# Tuning a nanobody against a PLP-dependent transferase

The starting design is a nanobody modelled against a largely helical patch of a PLP-dependent transferase from Atopobiaceae.

Target sequence: MADARYGSGLVPGGAGAGPLPSLEALGALSREMGSERWRLCSDVAQVVASYLACHPRVARVRYPGLREDALYGRASCELVGGFGPIVCYEDAATGEWHTLDLTDETDARAVIARLG

Starting nanobody: QVQLVESGGGLVQAGGSLRLSCAASGSLSDFLMMGWYRQAPGKERELVAAIDLINGETYYADSVKGRFTISRDNAKNTVYLQMNSLKPEDTAVYYCAALGLRSASRYWGQGTQVTVSS

The predicted pose of the binder on its target:
Amino acid sequence: MADARYGSGLVPGGAGAGPLPSLEALGALSREMGSERWRLCSDVAQVVASYLACHPRVARVRYPGLREDALYGRASCELVGGFGPIVCYEDAATGEWHTLDLTDETDARAVIARLG
Amino acid sequence: QVQLVESGGGLVQAGGSLRLSCAASGSLSDFLMMGWYRQAPGKERELVAAIDLINGETYYADSVKGRFTISRDNAKNTVYLQMNSLKPEDTAVYYCAALGLRSASRYWGQGTQVTVSS
């Protein structure tokens, strides 16, 4: 079965785990976005991913900046200024995966409030 | 930097009540979420109750719904777990945990023992 995931952007996933962009795609996005925007959205995404990882209604979270994520080791070496704006999480009750694109978000509390 | 201090544990007979307290060294506005976990001997640590400090929502493990209530007092920078109708199965070390807003780090208290005798 071919993986619909990709090198340059978000790909709607098939059943199961929500897709994260490849590290190559994240690197390209970082260069296009510029360091200030990348840092800001990455800071927001880090907080949001950590919140979701602790949330009782969330079974799993995928974000390269979480130490338990399989990409953490490579991402911490290959990405500069943050881990990017894309967070994926799995609803604990339904098993459904959701993708958050936090590009241009500057306020993690506001994002979290909207998720609630 | 951040310290969480649990208190209120002890020995109680089945059917009794206890209130656990978790006092934070800073303001509760510095946290996104706080909660209580417990670990009985030979078992994995499990979530008991959590409170979302942004929107006020509370969450409970199925095993404690209707018996336990999590709450907060912002003036005292403290989160509480009211435990009613205690059962021997509730016997465990109870840990307070908090997720920091700025650092996105999780902090743990040292734990407080709750023992429910039959």

Residues are numbered sequentially along each chain, without an antibody numbering scheme. Every structure and every effect on binding here is computed, not measured.

Target Y51 lies at the centre, surrounded by binder L32, M33, D52 and L99. Binder Y59 and framework L47 rest on the target loop spanning H55 to R57, and binder I54 meets the helix carrying R109, I112 and A113. CDR3 reaches target V47, S50, C54 and R109. Each mutant is compared with the reference, the best design so far.

## 1. Position 99

Problem: What follows from changing L to V at position 99, in CDR3?

Solution: The change is predicted to impair binding, so the starting design remains the reference. Leucine lies against target S50, Y51 and C54, whereas the mutant cannot be placed reliably. Valine is shorter and may fail to reach this helix face.

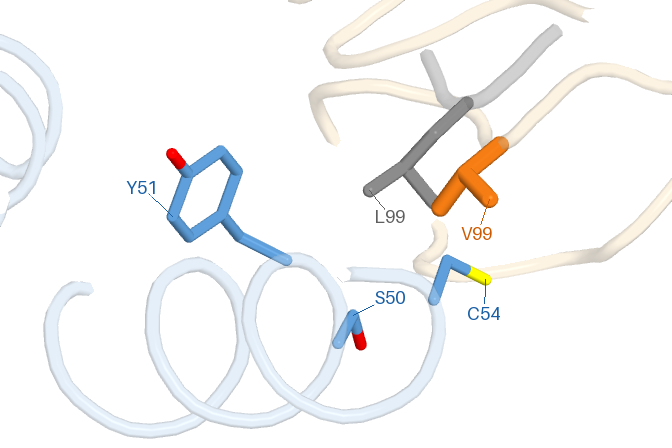
L to V at position 99, with the old side chain gray, the new one orange and target S50, Y51 and C54 blue. Only one of the repeated predictions is pictured each time, with dashes for its possible hydrogen bonds; only those that persist from model to model count as bonds in the text.

## 2. Position 54

Problem: How does I to V at position 54, in CDR2, fare?

Solution: It is predicted to improve binding and is carried forward. Valine keeps isoleucine's contacts with target I112 and A113 but gives up R109. Meanwhile, binder A104 gains packing against target Q46 and a backbone hydrogen bond to S50. The smaller side chain may let the nanobody settle more closely.

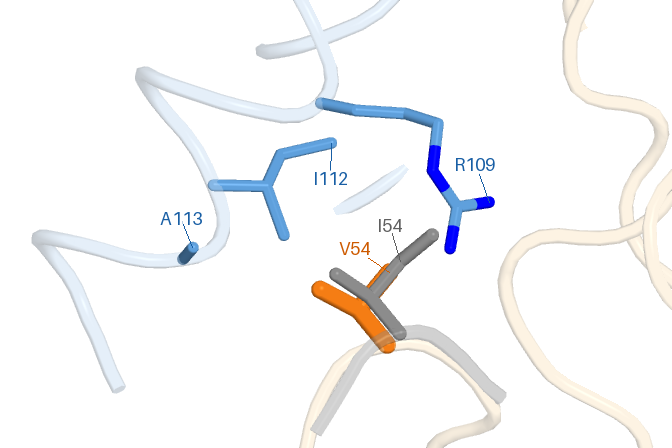
I to V at position 54, beside target R109, I112 and A113.

## 3. Positions 52 and 59

Problem: What happens when CDR2 takes both D to T at position 52 and Y to L at position 59?

Solution: The pair is predicted to impair binding severely and is dropped. In the reference, binder D52 hydrogen-bonds to target Y51, while binder Y59 bonds to target H55 and lies along P56 and R57. The mutant has no dependable pose. Losing those polar groups may be responsible, but the two effects cannot be separated.

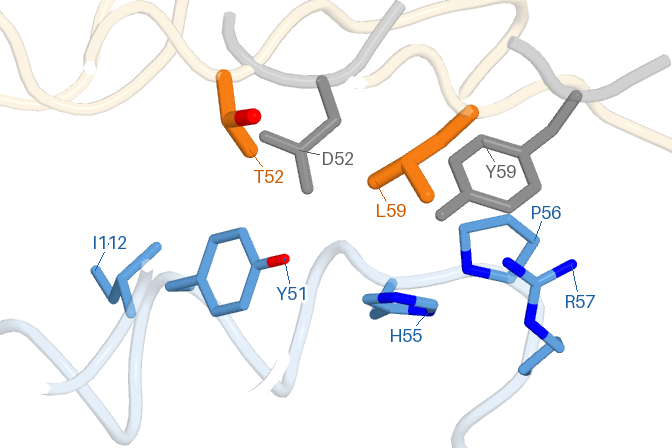
D to T at position 52 and Y to L at position 59, with target Y51, H55, P56, R57 and I112.

## 4. Position 101

Problem: What is the effect of L to I at position 101, in CDR3?

Solution: This is predicted to impair binding, and leucine stays. It only grazes target V47 and R109, yet with isoleucine the complex becomes uncertain. Such light contacts do not explain the result.

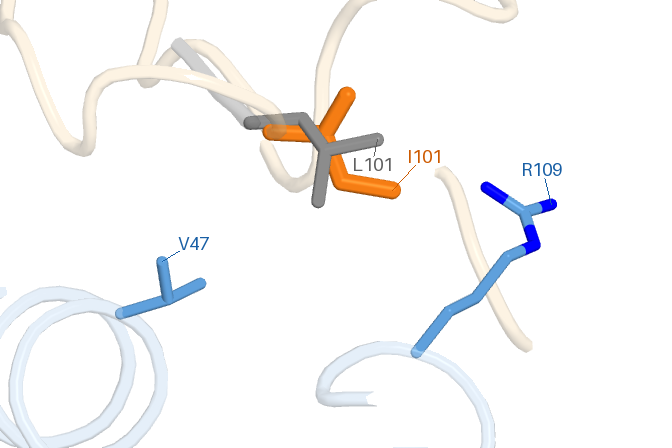
L to I at position 101, near target V47 and R109.

## 5. Position 55

Problem: How does the design respond to N to H at position 55, in CDR2?

Solution: The mutant is predicted to improve binding greatly and becomes the reference. Asparagine merely brushes target G116. Histidine hydrogen-bonds to target Y51 and to the backbones of I112, A113 and G116, packing against those last three as well. Binder D52 also gains a hydrogen bond to the target's own H55. A helix end exposes backbone carbonyls, which probably suits a ring that can donate hydrogen bonds while filling space.

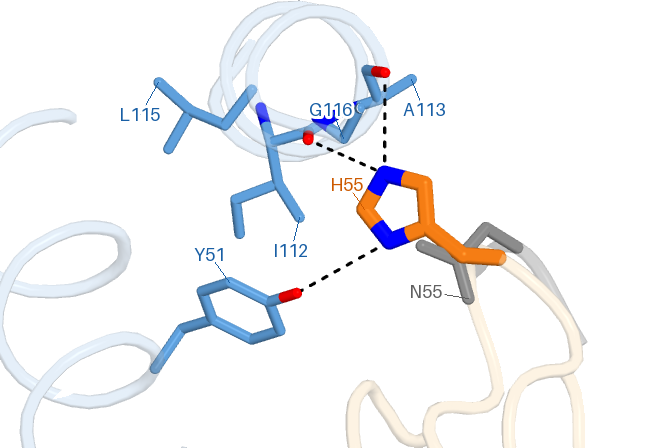
N to H at binder position 55, with target Y51, I112, A113, L115 and G116.

## 6. Position 56

Problem: What does G to D at position 56, in CDR2, do?

Solution: It is predicted to improve binding and is kept. Neither residue has a lasting target contact, and binder Y59 loses its hydrogen bond to target H55, so the contacts offer no explanation. Replacing a flexible glycine might steady the loop.

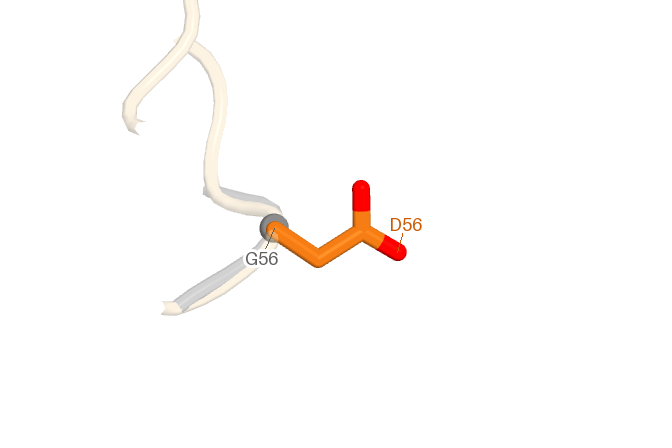
G to D at binder position 56, with no target residue close enough to draw.

## 7. Position 103

Problem: How does S to T at position 103, in CDR3, compare?

Solution: Predicted binding is essentially unchanged, and the reference keeps serine. Neither side chain consistently meets the target, so the added methyl group presumably has nothing to engage.

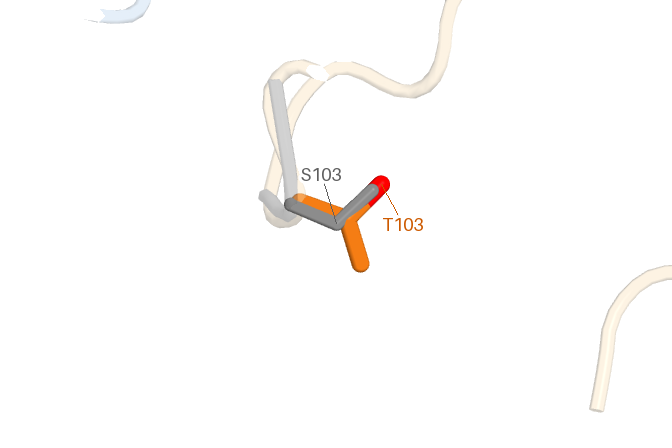
S to T at position 103, with no target residue within drawing range.

## 8. Positions 59 and 104

Problem: What comes of Y to Q at position 59, in CDR2, together with A to S at position 104, in CDR3?

Solution: Together they are predicted to impair binding sharply, and neither is kept. In this reference, tyrosine covers target H55, P56 and R57 and hydrogen-bonds to R57; glutamine retains only P56. Alanine sits against target Q46 and V47 with a backbone hydrogen bond to S50; serine just skims Q46 and S50. Binder M33 and R106 gain contact with target C54, apparently too little to compensate. Either change could account for the loss.

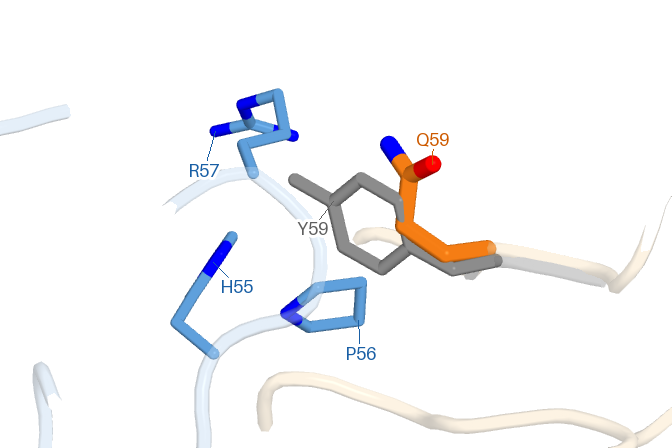
Y to Q at position 59, beside target H55, P56 and R57.

## 9. Position 52

Problem: What results from D to Y at position 52, in CDR2?

Solution: Tyrosine is predicted to impair binding greatly, so aspartate stays. The small carboxylate hydrogen-bonds to both target Y51 and target H55, while the mutant finds no convincing placement. A bulky ring probably crowds this site and disrupts those bonds.

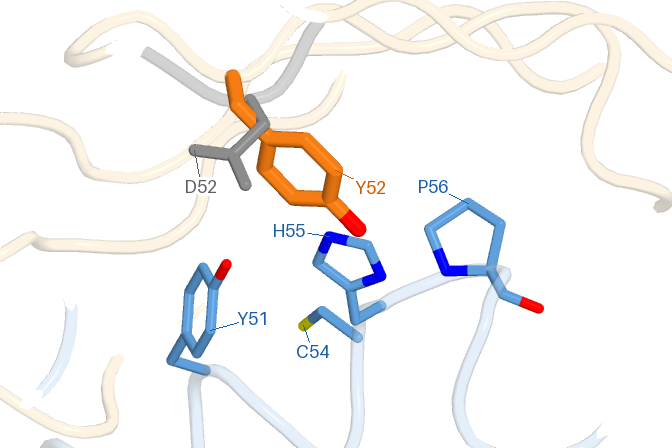
D to Y at position 52, laid onto the reference pose, with target Y51, C54, H55 and P56.

## 10. Position 59

Problem: How does Y to K at position 59, in CDR2, turn out?

Solution: The change is predicted to impair binding heavily and is discarded. Of the target loop that tyrosine covers, lysine holds only P56. Binder L47 also loses target P56, and binder H55 stops packing against A113. New contacts from binder S29 to target R109 and binder M33 to target C54 do not make up for this. Lysine lacks a flat face, and its charge may sit poorly near target R57.

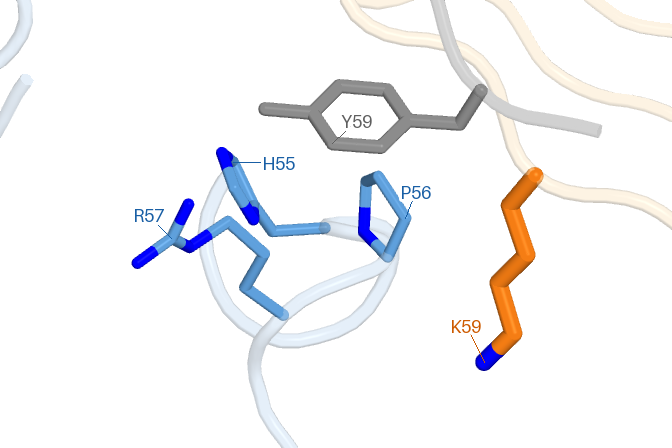
Y to K at position 59, with target H55, P56 and R57.

## 11. Position 101

Problem: What is expected from L to R at position 101, in CDR3?

Solution: Arginine is predicted to impair binding severely, and the reference stands. Leucine now rests against target R109, whereas the mutant yields no trustworthy pose. Repulsion between two arginines is plausible, though neutral isoleucine's earlier setback suggests that shape matters too.

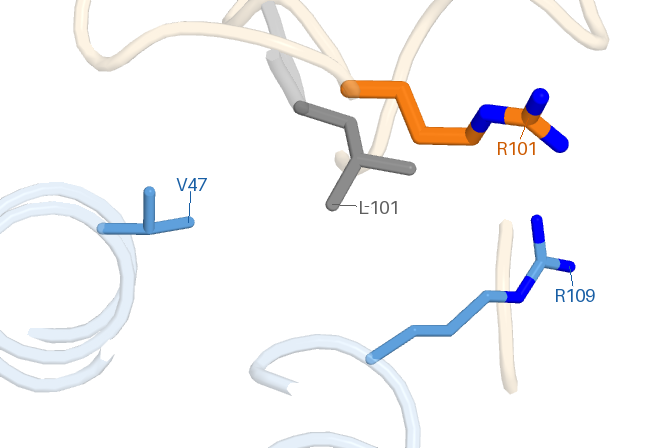
L to R at position 101, near target V47 and R109.

## 12. Position 59

Problem: Where does Y to V at position 59, in CDR2, leave the design?

Solution: It is predicted to impair binding greatly, so tyrosine remains. Valine touches target P56 but loses the packing against target H55 and R57 and the hydrogen bond to R57. Glutamine and lysine shrink to the same footprint, which suggests that spanning this loop takes tyrosine's broad ring and perhaps its hydroxyl.

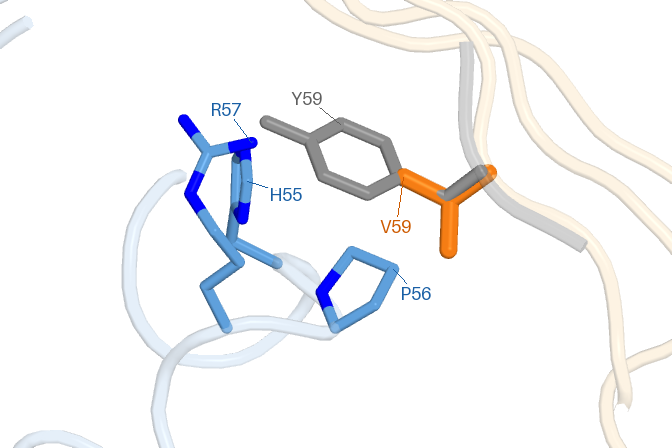
Y to V at position 59, alongside target H55, P56 and R57.

## 13. Position 32

Problem: What does L to V at position 32, in CDR1, bring?

Solution: The mutant is predicted to impair binding and is set aside. Both side chains contact target Y51 and I112, but binder L47 loses target P56. The shorter valine may fill the site less well and shift the nanobody.

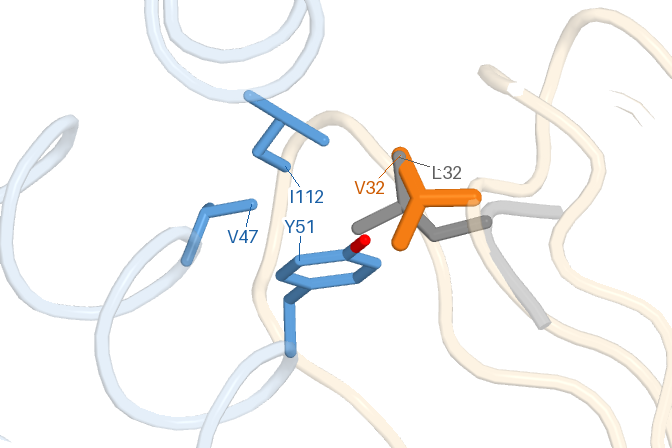
L to V at position 32, with target V47, Y51 and I112.

## 14. Positions 31 and 100

Problem: How do F to Y at position 31, in CDR1, and G to E at position 100, in CDR3, fare together?

Solution: They are predicted to improve binding, and both enter the reference. Tyrosine lightly touches target R109, where phenylalanine has no stable contact; position 100 has none before or after. The contacts explain little, and neither change can be credited alone. Loop stiffening or a favorable charge effect is possible.

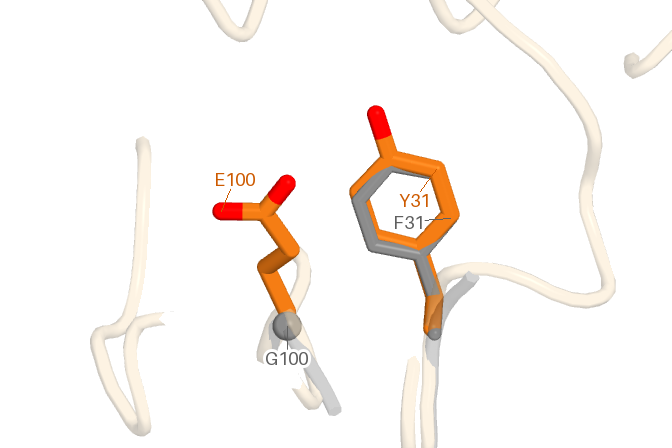
F to Y at position 31 and G to E at position 100, with no target residue near enough to draw.

## 15. Position 52

Problem: What follows from D to E at position 52, in CDR2?

Solution: Binding is predicted to stay about the same, and aspartate is retained. Glutamate still packs against and hydrogen-bonds to target Y51, but the bond to target H55 goes, as does the one from binder H55 to target Y51. Set beside the tyrosine mutant, this suggests that a carboxylate reaching target Y51 matters more than the exact network.

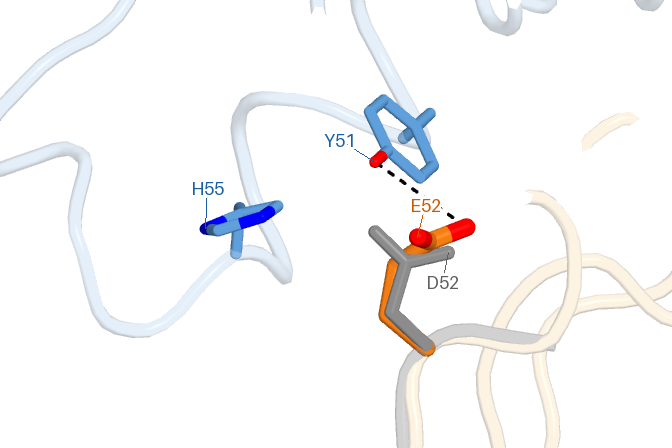
D to E at position 52, beside target Y51 and H55.

## 16. Position 33

Problem: What is the effect of M to L at position 33, in CDR1?

Solution: Predicted binding holds level, so methionine stays. Leucine preserves the packing against target Y51 and H55 and adds C54. Either hydrophobic side chain seems adequate, and the extra contact brings no evident benefit.

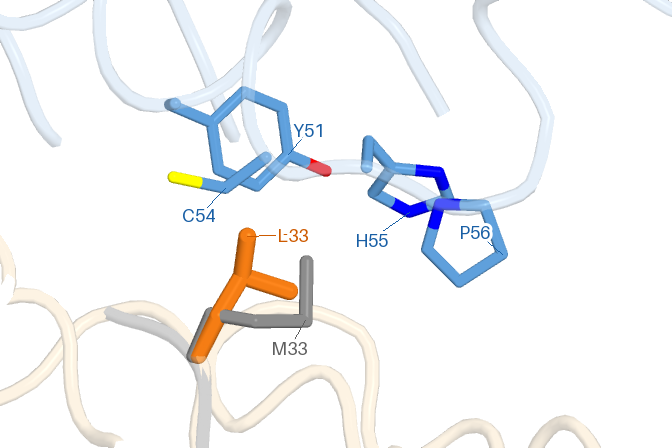
M to L at position 33, with target Y51, C54, H55 and P56.

## 17. Position 99

Problem: How does L to F at position 99, in CDR3, compare?

Solution: Phenylalanine is predicted to impair binding and is not adopted. Like leucine, it meets target S50, Y51 and C54. However, binder L32 loses target I112, binder D52 stops packing against target Y51, and binder H55 loses its hydrogen bond to that tyrosine. The ring may displace its neighbours. Since valine also falls short, leucine appears to fit the available space.

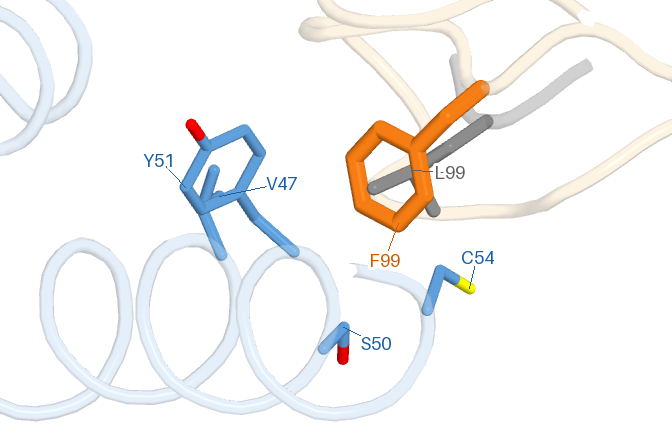
L to F at position 99, with target V47, S50, Y51 and C54.

## The final design

The best design is mutant 14, which has a confidently modelled interface and is predicted to bind far better than the start. It carries F to Y at position 31, I to V at position 54, N to H at position 55, G to D at position 56 and G to E at position 100.

Final nanobody: QVQLVESGGGLVQAGGSLRLSCAASGSLSDYLMMGWYRQAPGKERELVAAIDLVHDETYYADSVKGRFTISRDNAKNTVYLQMNSLKPEDTAVYYCAALELRSASRYWGQGTQVTVSS

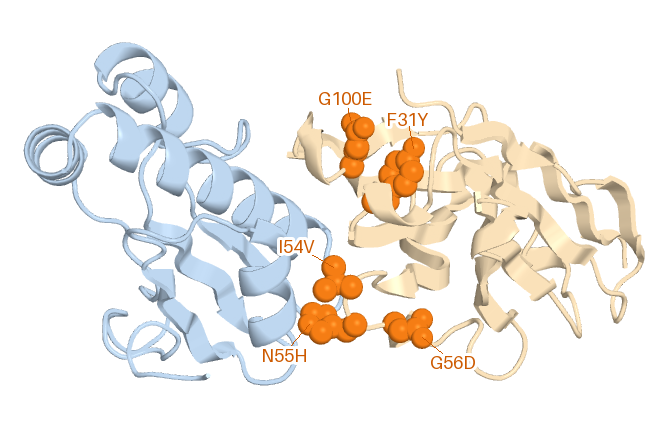
The final complex, with the target pale blue, the binder pale orange and side chains that differ from the start as orange spheres.

## What this target wants

The predictions favor a snug hydrophobic rim around target Y51, with leucines at binder positions 32 and 99 and methionine or leucine at 33, plus an acidic hydrogen-bond partner at 52. Against target I112, A113 and G116, they favor valine at 54 and especially histidine at 55. Binder Y59 spans the target's H55 to R57 loop, binder L101 meets target R109, and binder A104 lies close to target Q46, V47 and S50. Binder D56 and the pair Y31 and E100 are also favored, for less clear reasons.

The predictions argue against trading the tyrosine at 59 for a nonaromatic residue, putting a bulky ring at 52, shortening 32, resizing 99, or placing isoleucine or arginine at 101.